# Fitting a helical minibinder to a DUF721 protein

The surface that the binder covers on its target, a DUF721 domain-containing protein from the Patescibacteria group, runs from a short helix bearing methionine and leucine, across a loop, and along a helix where nonpolar side chains lie among arginines.

Target sequence: MMFSMKDLLPDSLRRAHITEQVAIVRALEGANRAIAQALPAGHGGDARAVSLREGTITVACLNSPAMHVISRKEIELVTAALREAPKADIRHVRVRLVQRLGGGDDVIE

Starting binder, 94 residues: SRRRRRIIQLLRRLNALFEALFDGIDRAFRRMRYSERGRRLLRRLIDHYERLTERMEEIAALMDEGDEEAIERVVEEVLEEEEGDIEADDAALD

The two are predicted to dock like this:
Amino acid sequence: MMFSMKDLLPDSLRRAHITEQVAIVRALEGANRAIAQALPAGHGGDARAVSLREGTITVACLNSPAMHVISRKEIELVTAALREAPKADIRHVRVRLVQRLGGGDDVIE
Amino acid sequence: SRRRRRIIQLLRRLNALFEALFDGIDRAFRRMRYSERGRRLLRRLIDHYERLTERMEEIAALMDEGDEEAIERVVEEVLEEEEGDIEADDAALD
Repeated sequence: MMFSMKDLLPDSLRRAHITEQVAIVRALEGANRAIAQALPAGHGGDARAVSLREGTITVACLNSPAMHVISRKEIELVTAALREAPKADIRHVRVRLVQRLGGGDDVIE
Repeated sequence: SRRRRRIIQLLRRLNALFEALFDGIDRAFRRMRYSERGRRLLRRLIDHYERLTERMEEIAALMDEGDEEAIERVVEEVLEEEEGDIEADDAALD
């Protein structure tokens, strides 16, 4: 094949990889908006969607009440995430109890 | 031709800008669970990526049409709009 100016455009495999990462970020943002809506006023900081892997969103929760609320909101979280990332593989929500929501300025060892 | 040679130079700069952005997003994505600063920076890099992707698709369509004058103009415009901002945001990851 002759050289084309299109060959100078960004590599399609790199773009696909980054597009996938972007979709994960957008999906988690959607899930986090749904979490804020689901939790009682003043408690929106008790849980955060922290990962999407193999179709499952993991939500880190600071306490059992938050775990209980979020575990019953699977459809709402998945729907909100798919609204932000329609082509992503998002089917389930998993909750985990944590001592702290990673994401302040903390360094993880 | 002179125009074609200039377009090739501009496209190489644009590709280098995308590569810097890909590397920056990769680094920020791995750090996003660690800090709010990392998540904010990741959002800025993703916004840059989405804008560049739209402009890249515009450039690709112009390449299909063979409109070299338009290609040169659009690539110059994109570089003027984004290059400094992306380099600054990438540097903030370090």

Nothing here has been measured: the structures and all effects on binding are a model's predictions. Each mutant is made from, and compared with, the working design, meaning the best one so far.

## Leucine 11 to alanine, methionine 56 to arginine

Together these mutations are predicted to boost binding, and the mutant becomes the working design. In the binder's first helix, Ala11 keeps leucine's contact with target Leu8 but loses Met5. In the second, Met56 lies against target Leu9, Pro10 and Arg15. Arginine adds hydrogen bonds to the Leu9 and Pro10 backbone and a salt bridge to target Asp11. These may outweigh repulsion from Arg15, though neither mutation is tested alone.

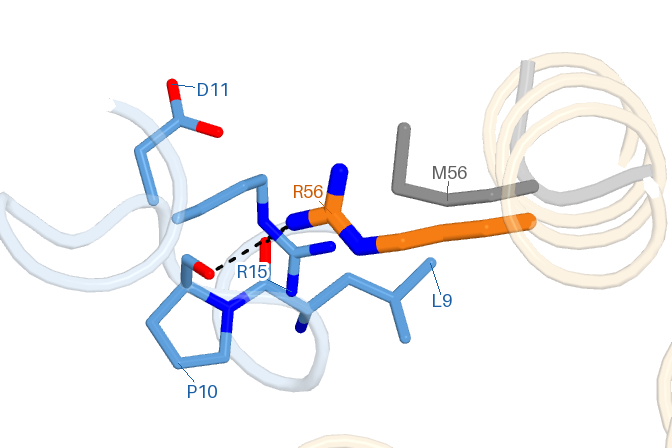
Methionine 56 to arginine, with the old side chain gray, the new one orange and target Leu9, Pro10, Asp11 and Arg15 blue. The close-ups each come from a single predicted structure, whose polar contacts are dashed; the description keeps to bonds found in a majority of the models.

## Phenylalanine 22 to glutamate, tyrosine 49 to tryptophan

Predicted binding is about the same, so the working design stands. Like phenylalanine, Glu22 in the first helix touches target Arg14, Arg15 and Ile18, and it adds a salt bridge to Arg15. In the second helix, Trp49 still covers target Ile18 and Val22 but trades a hydrogen bond to Thr19 for packing. Gains and losses may cancel.

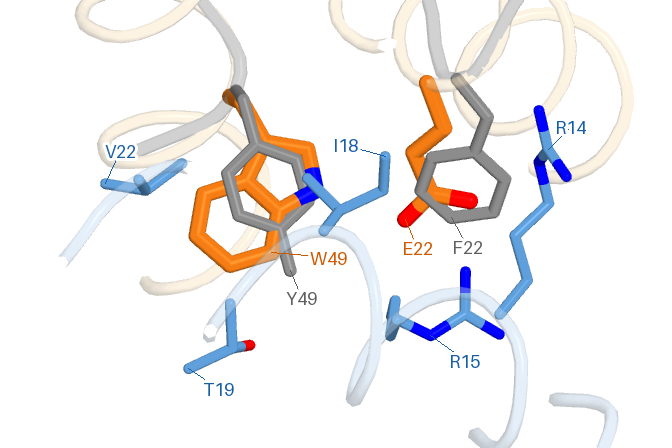
Phenylalanine 22 to glutamate and tyrosine 49 to tryptophan, near target Arg15, Ile18 and Val22.

## Phenylalanine 22 to glutamate, aspartate 23 to glycine

This pair is predicted to diminish binding sharply and is discarded. Glu22 again pairs with target Arg15, but target Arg14 loses both the phenyl ring and its salt bridge with binder Asp23. Glycine may also loosen the binder's helix.

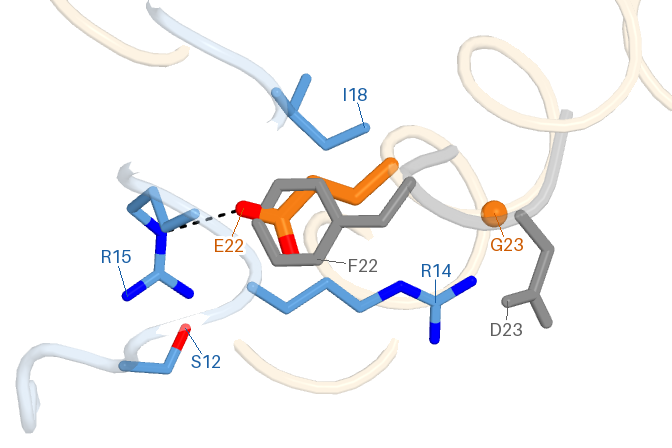
Phenylalanine 22 to glutamate and aspartate 23 to glycine, near target Arg14, Arg15 and Ile18.

## Arginine 56 to lysine

The mutation is predicted to diminish binding greatly, so arginine stays. Lysine rests on target Leu9 and Pro10, still near the positive Arg15, but lacks the backbone hydrogen bonds and the Asp11 salt bridge. Charge alone seems insufficient: arginine's broad guanidinium group probably fits this loop better.

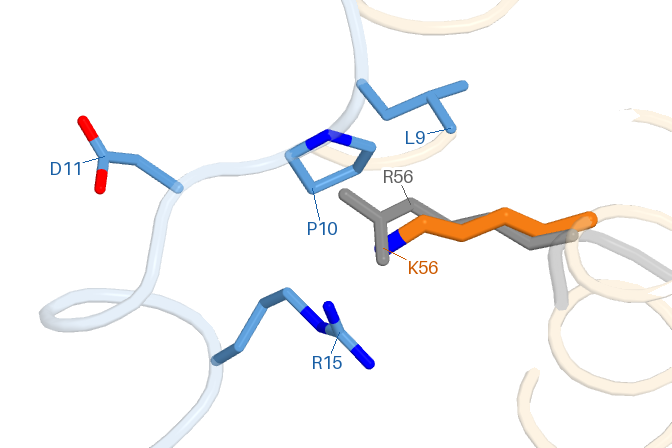
Arginine 56 to lysine, beside target Leu9, Pro10, Asp11 and Arg15.

## Phenylalanine 22 to glutamate, aspartate 23 to glycine, tyrosine 49 to tryptophan

The triple mutant leaves predicted binding essentially unchanged and is not adopted. Glu22 pairs with target Arg15, Gly23 gives up the Arg14 salt bridge, and Trp49 spreads over target Ile18, Thr19 and Val22. Only Trp49 separates this mutant from the much poorer Glu22 and Gly23 pair, so its larger ring appears to compensate.

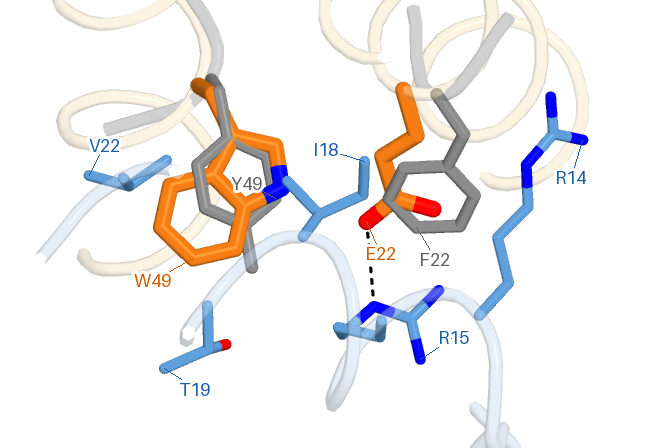
Tyrosine 49 to tryptophan and phenylalanine 22 to glutamate, near target Arg15, Ile18 and Thr19.

## Leucine 14 to isoleucine, glutamate 19 to valine, glutamate 36 to arginine

These mutations are predicted to diminish binding steeply, and none is kept. Binder position 14 goes from grazing target Leu9 to resting on Leu8, which loses other first-helix contacts. Val19 cannot keep the salt bridge to target Arg14, and Arg36 loses a faint contact with target Asp105. Two new beta-branched residues may also strain the first helix.

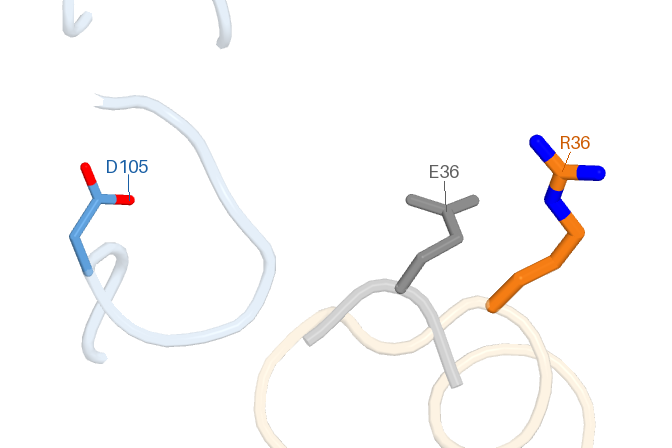
Glutamate 36 to arginine, with target Asp105.

## Phenylalanine 18 to tryptophan, glutamate 36 to alanine, alanine 60 to lysine

This combination is predicted to boost binding, and all three mutations enter the working design. Trp18 lies against target Arg15 as phenylalanine does, Ala36 only brushes target Gly104 and Asp105, and Lys60 scarcely reaches target Leu9 and Asp11. An indole ring generally suits arginine, but such similar contacts do not explain the gain.

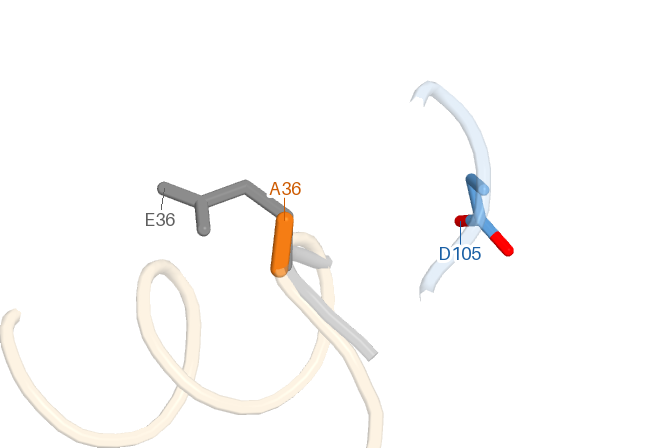
Glutamate 36 to alanine, with target Asp105.

## Tyrosine 34 to glutamine

Predicted binding holds level, and glutamine is not adopted. Tyr34, in the loop between the binder's first two helices, skims target Gly102 and Gly103. Gln34 makes a main-chain hydrogen bond with Gly103, while binder Arg56 loses its salt bridge to target Asp11.

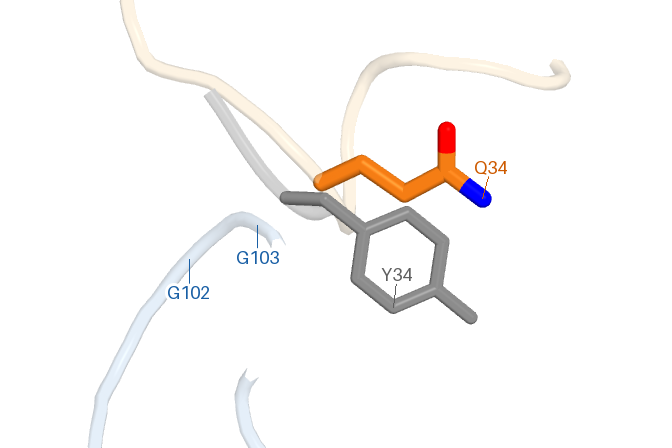
Tyrosine 34 to glutamine, beside target Gly102 and Gly103.

## Tryptophan 18 to aspartate, glutamate 19 to tyrosine

The pair is predicted to diminish binding severely and is dropped. Asp18 replaces ring packing on target Arg15 with a salt bridge, while Tyr19 forfeits the one to target Arg14. Binder Arg56 also loses contacts with target Asp11 and Arg15. The new ion pair apparently cannot repay these losses.

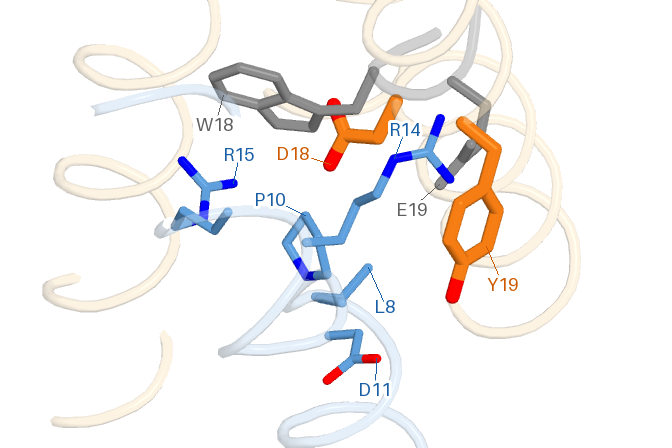
Tryptophan 18 to aspartate and glutamate 19 to tyrosine, near target Arg14 and Arg15.

## Glutamate 19 to tyrosine, isoleucine 25 to leucine, methionine 63 to phenylalanine

Greatly diminished binding is predicted, so the working design stands. Tyr19 leaves target Arg14 for Pro10 and the Asp11 backbone, while Leu25 keeps the contact with target Ile18. Phe63 holds target Met5 and gains Phe3 but abandons Lys6 and Leu9. The whole binder shifts, which makes the loss hard to assign.

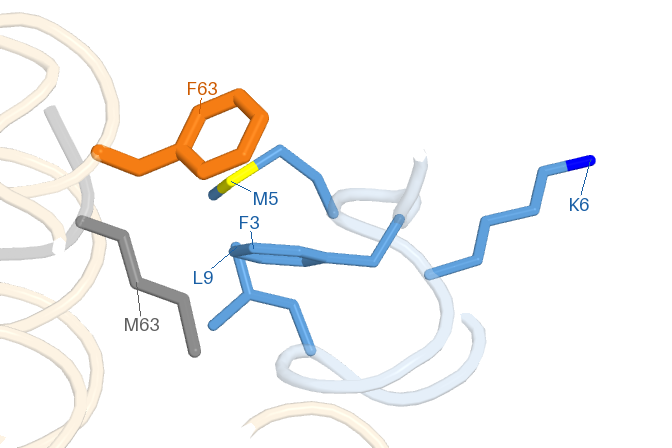
Methionine 63 to phenylalanine, among target Phe3, Met5, Lys6 and Leu9.

## Phenylalanine 29 to proline, arginine 37 to tyrosine, aspartate 64 to phenylalanine

This set is predicted to diminish binding heavily and is rejected. Phe29 nestles against target Gln21, Ile24 and Val25, whereas proline makes no lasting contact and probably distorts the first helix. Phe64 loses the salt bridge to target Lys6, position 37 stays unengaged, and the binder settles differently.

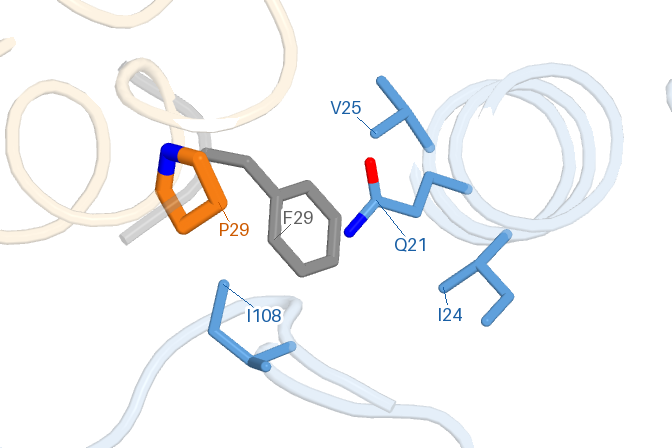
Phenylalanine 29 to proline, near target Gln21, Ile24 and Val25.

## Tyrosine 49 to leucine, alanine 70 to glutamate

Predicted binding diminishes sharply, and neither mutation is kept. Tyr49 covers target Ile18 and Val22 and hydrogen-bonds to Thr19, but leucine hardly reaches Ile18. Position 70, in the binder's third helix, has no stable target contact either way, so the missing ring is the likelier cause.

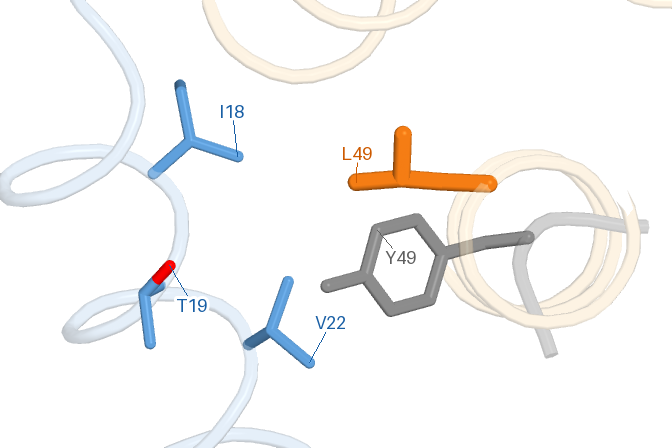
Tyrosine 49 to leucine, beside target Ile18, Thr19 and Val22.

## Phenylalanine 22 to proline, aspartate 23 to glycine

The two mutations are predicted to diminish binding greatly and are set aside. Pro22 still touches target Arg14 and Ile18 but loses Arg15. Arg14 also loses its salt bridges to binder positions 19 and 23. Adjacent proline and glycine are likely to destabilize the helix.

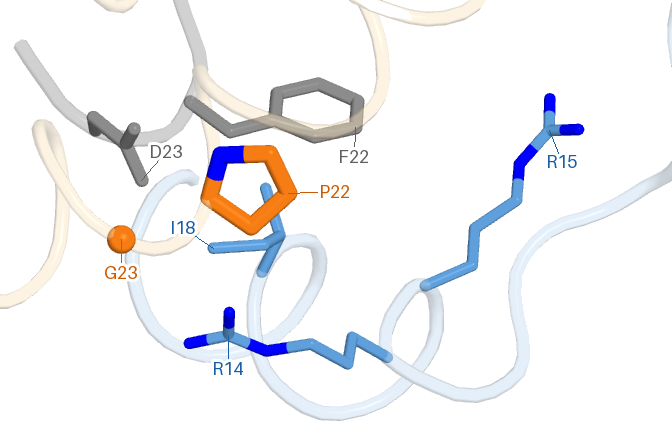
Phenylalanine 22 to proline and aspartate 23 to glycine, near target Arg14, Arg15 and Ile18.

## Phenylalanine 22 to lysine

Lysine here is predicted to diminish binding, so phenylalanine stays. Lys22 keeps target Ile18 and gains a hydrogen bond to Ser12, but no longer lies against Arg14 and Arg15. A positive charge plausibly suits these target arginines less than a ring does.

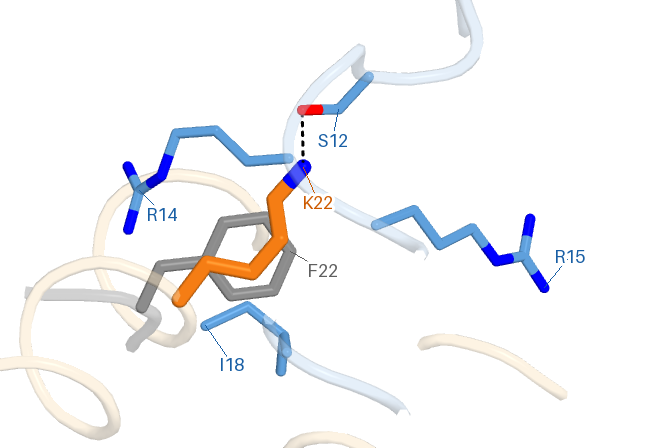
Phenylalanine 22 to lysine, among target Ser12, Arg14, Arg15 and Ile18.

## Arginine 37 to leucine

No real change in binding is predicted, and the working design stands. Neither side chain, early in the binder's second helix, engages the target steadily. Contacts elsewhere rearrange around target Pro10 with little apparent effect.

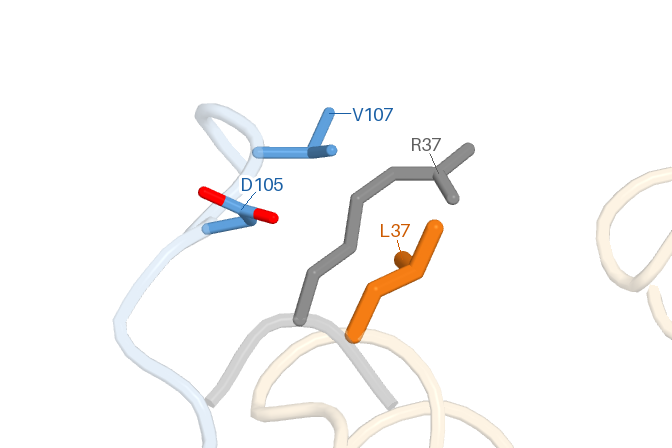
Arginine 37 to leucine, with target Asp105 and Val107.

## Tyrosine 34 to glycine

Glycine here is predicted to boost binding and joins the working design. Like tyrosine, it only grazes the target, now at Leu101 and Gly102. However, binder Arg33 gains a hydrogen bond to the backbone of target Val50, and binder Asp26 gains one to target His17. A more flexible loop may allow this fit, which is favored even though binder Arg56 loses its bonds to target Leu9 and Asp11.

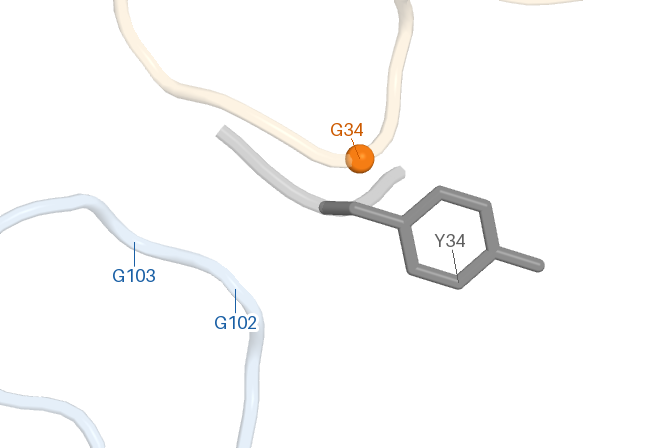
Tyrosine 34 to glycine, beside target Gly102 and Gly103.

## Lysine 60 to isoleucine

This mutation is predicted to diminish binding strongly, so lysine remains. Lys60 lies along target Leu9, whereas isoleucine contacts target Lys6. A beta-branched side chain may sit poorly in the binder's second helix, but the contacts do not explain so large an effect.

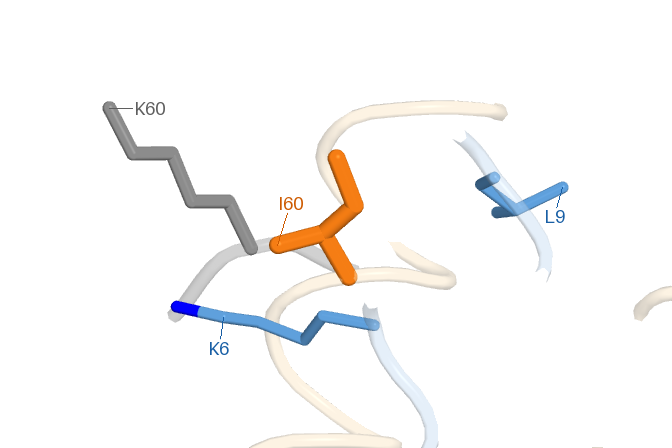
Lysine 60 to isoleucine, near target Lys6 and Leu9.

## Aspartate 26 to alanine, glycine 34 to valine

Far weaker binding is predicted, and the pair is discarded. Ala26 cannot keep the hydrogen bonds to target His17 and Gln21. Val34 gains a main-chain bond with target Gly103, but binder Arg33 releases target Val50. Lost polar contacts and a stiffer loop could both contribute.

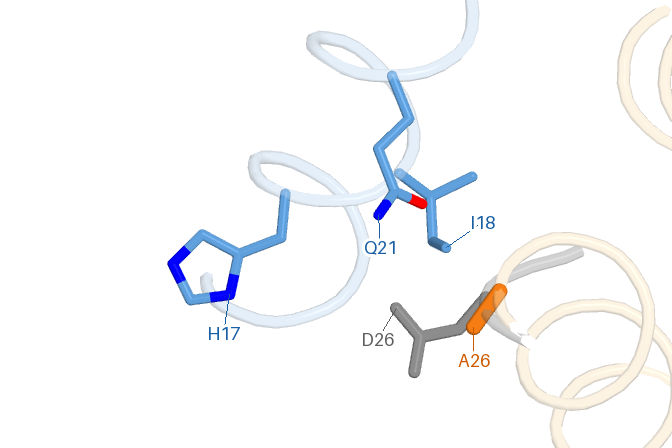
Aspartate 26 to alanine, near target His17, Ile18 and Gln21.

## The resulting design and the target's preferences

The best design carries leucine 11 to alanine, phenylalanine 18 to tryptophan, tyrosine 34 to glycine, glutamate 36 to alanine, methionine 56 to arginine and alanine 60 to lysine. Together they are predicted to boost binding greatly over the start, with a confidently modelled interface.

Final sequence: SRRRRRIIQLARRLNALWEALFDGIDRAFRRMRGSARGRRLLRRLIDHYERLTERREEIKALMDEGDEEAIERVVEEVLEEEEGDIEADDAALD

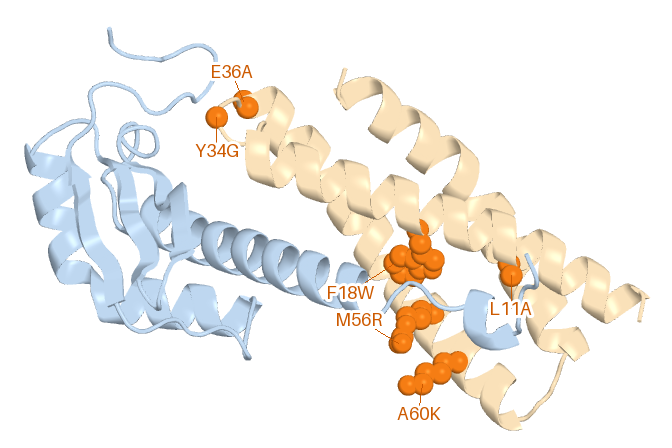
The final complex, with the target pale blue, the binder pale orange and side chains that differ from the start as orange spheres.

The predictions favor aromatic binder residues at 18, 22, 29 and 49, covering the target from Pro10 to Val25, although glutamate at 22 is tolerated alongside Trp49. They favor keeping binder Glu19 and Asp23 facing target Arg14, and Asp26 facing target His17 and Gln21, though none of these acids is mutated alone. Near target Leu9 and Pro10 they prefer long side chains: Arg56, Lys60 and, less certainly, Met63. In the binder's loop, they prefer glycine at 34.

They disfavor lysine at binder positions 22 and 56 and isoleucine at 60. Judging from combined mutations, they also argue against proline in the first helix and against giving up the ring at 18, 29 or 49.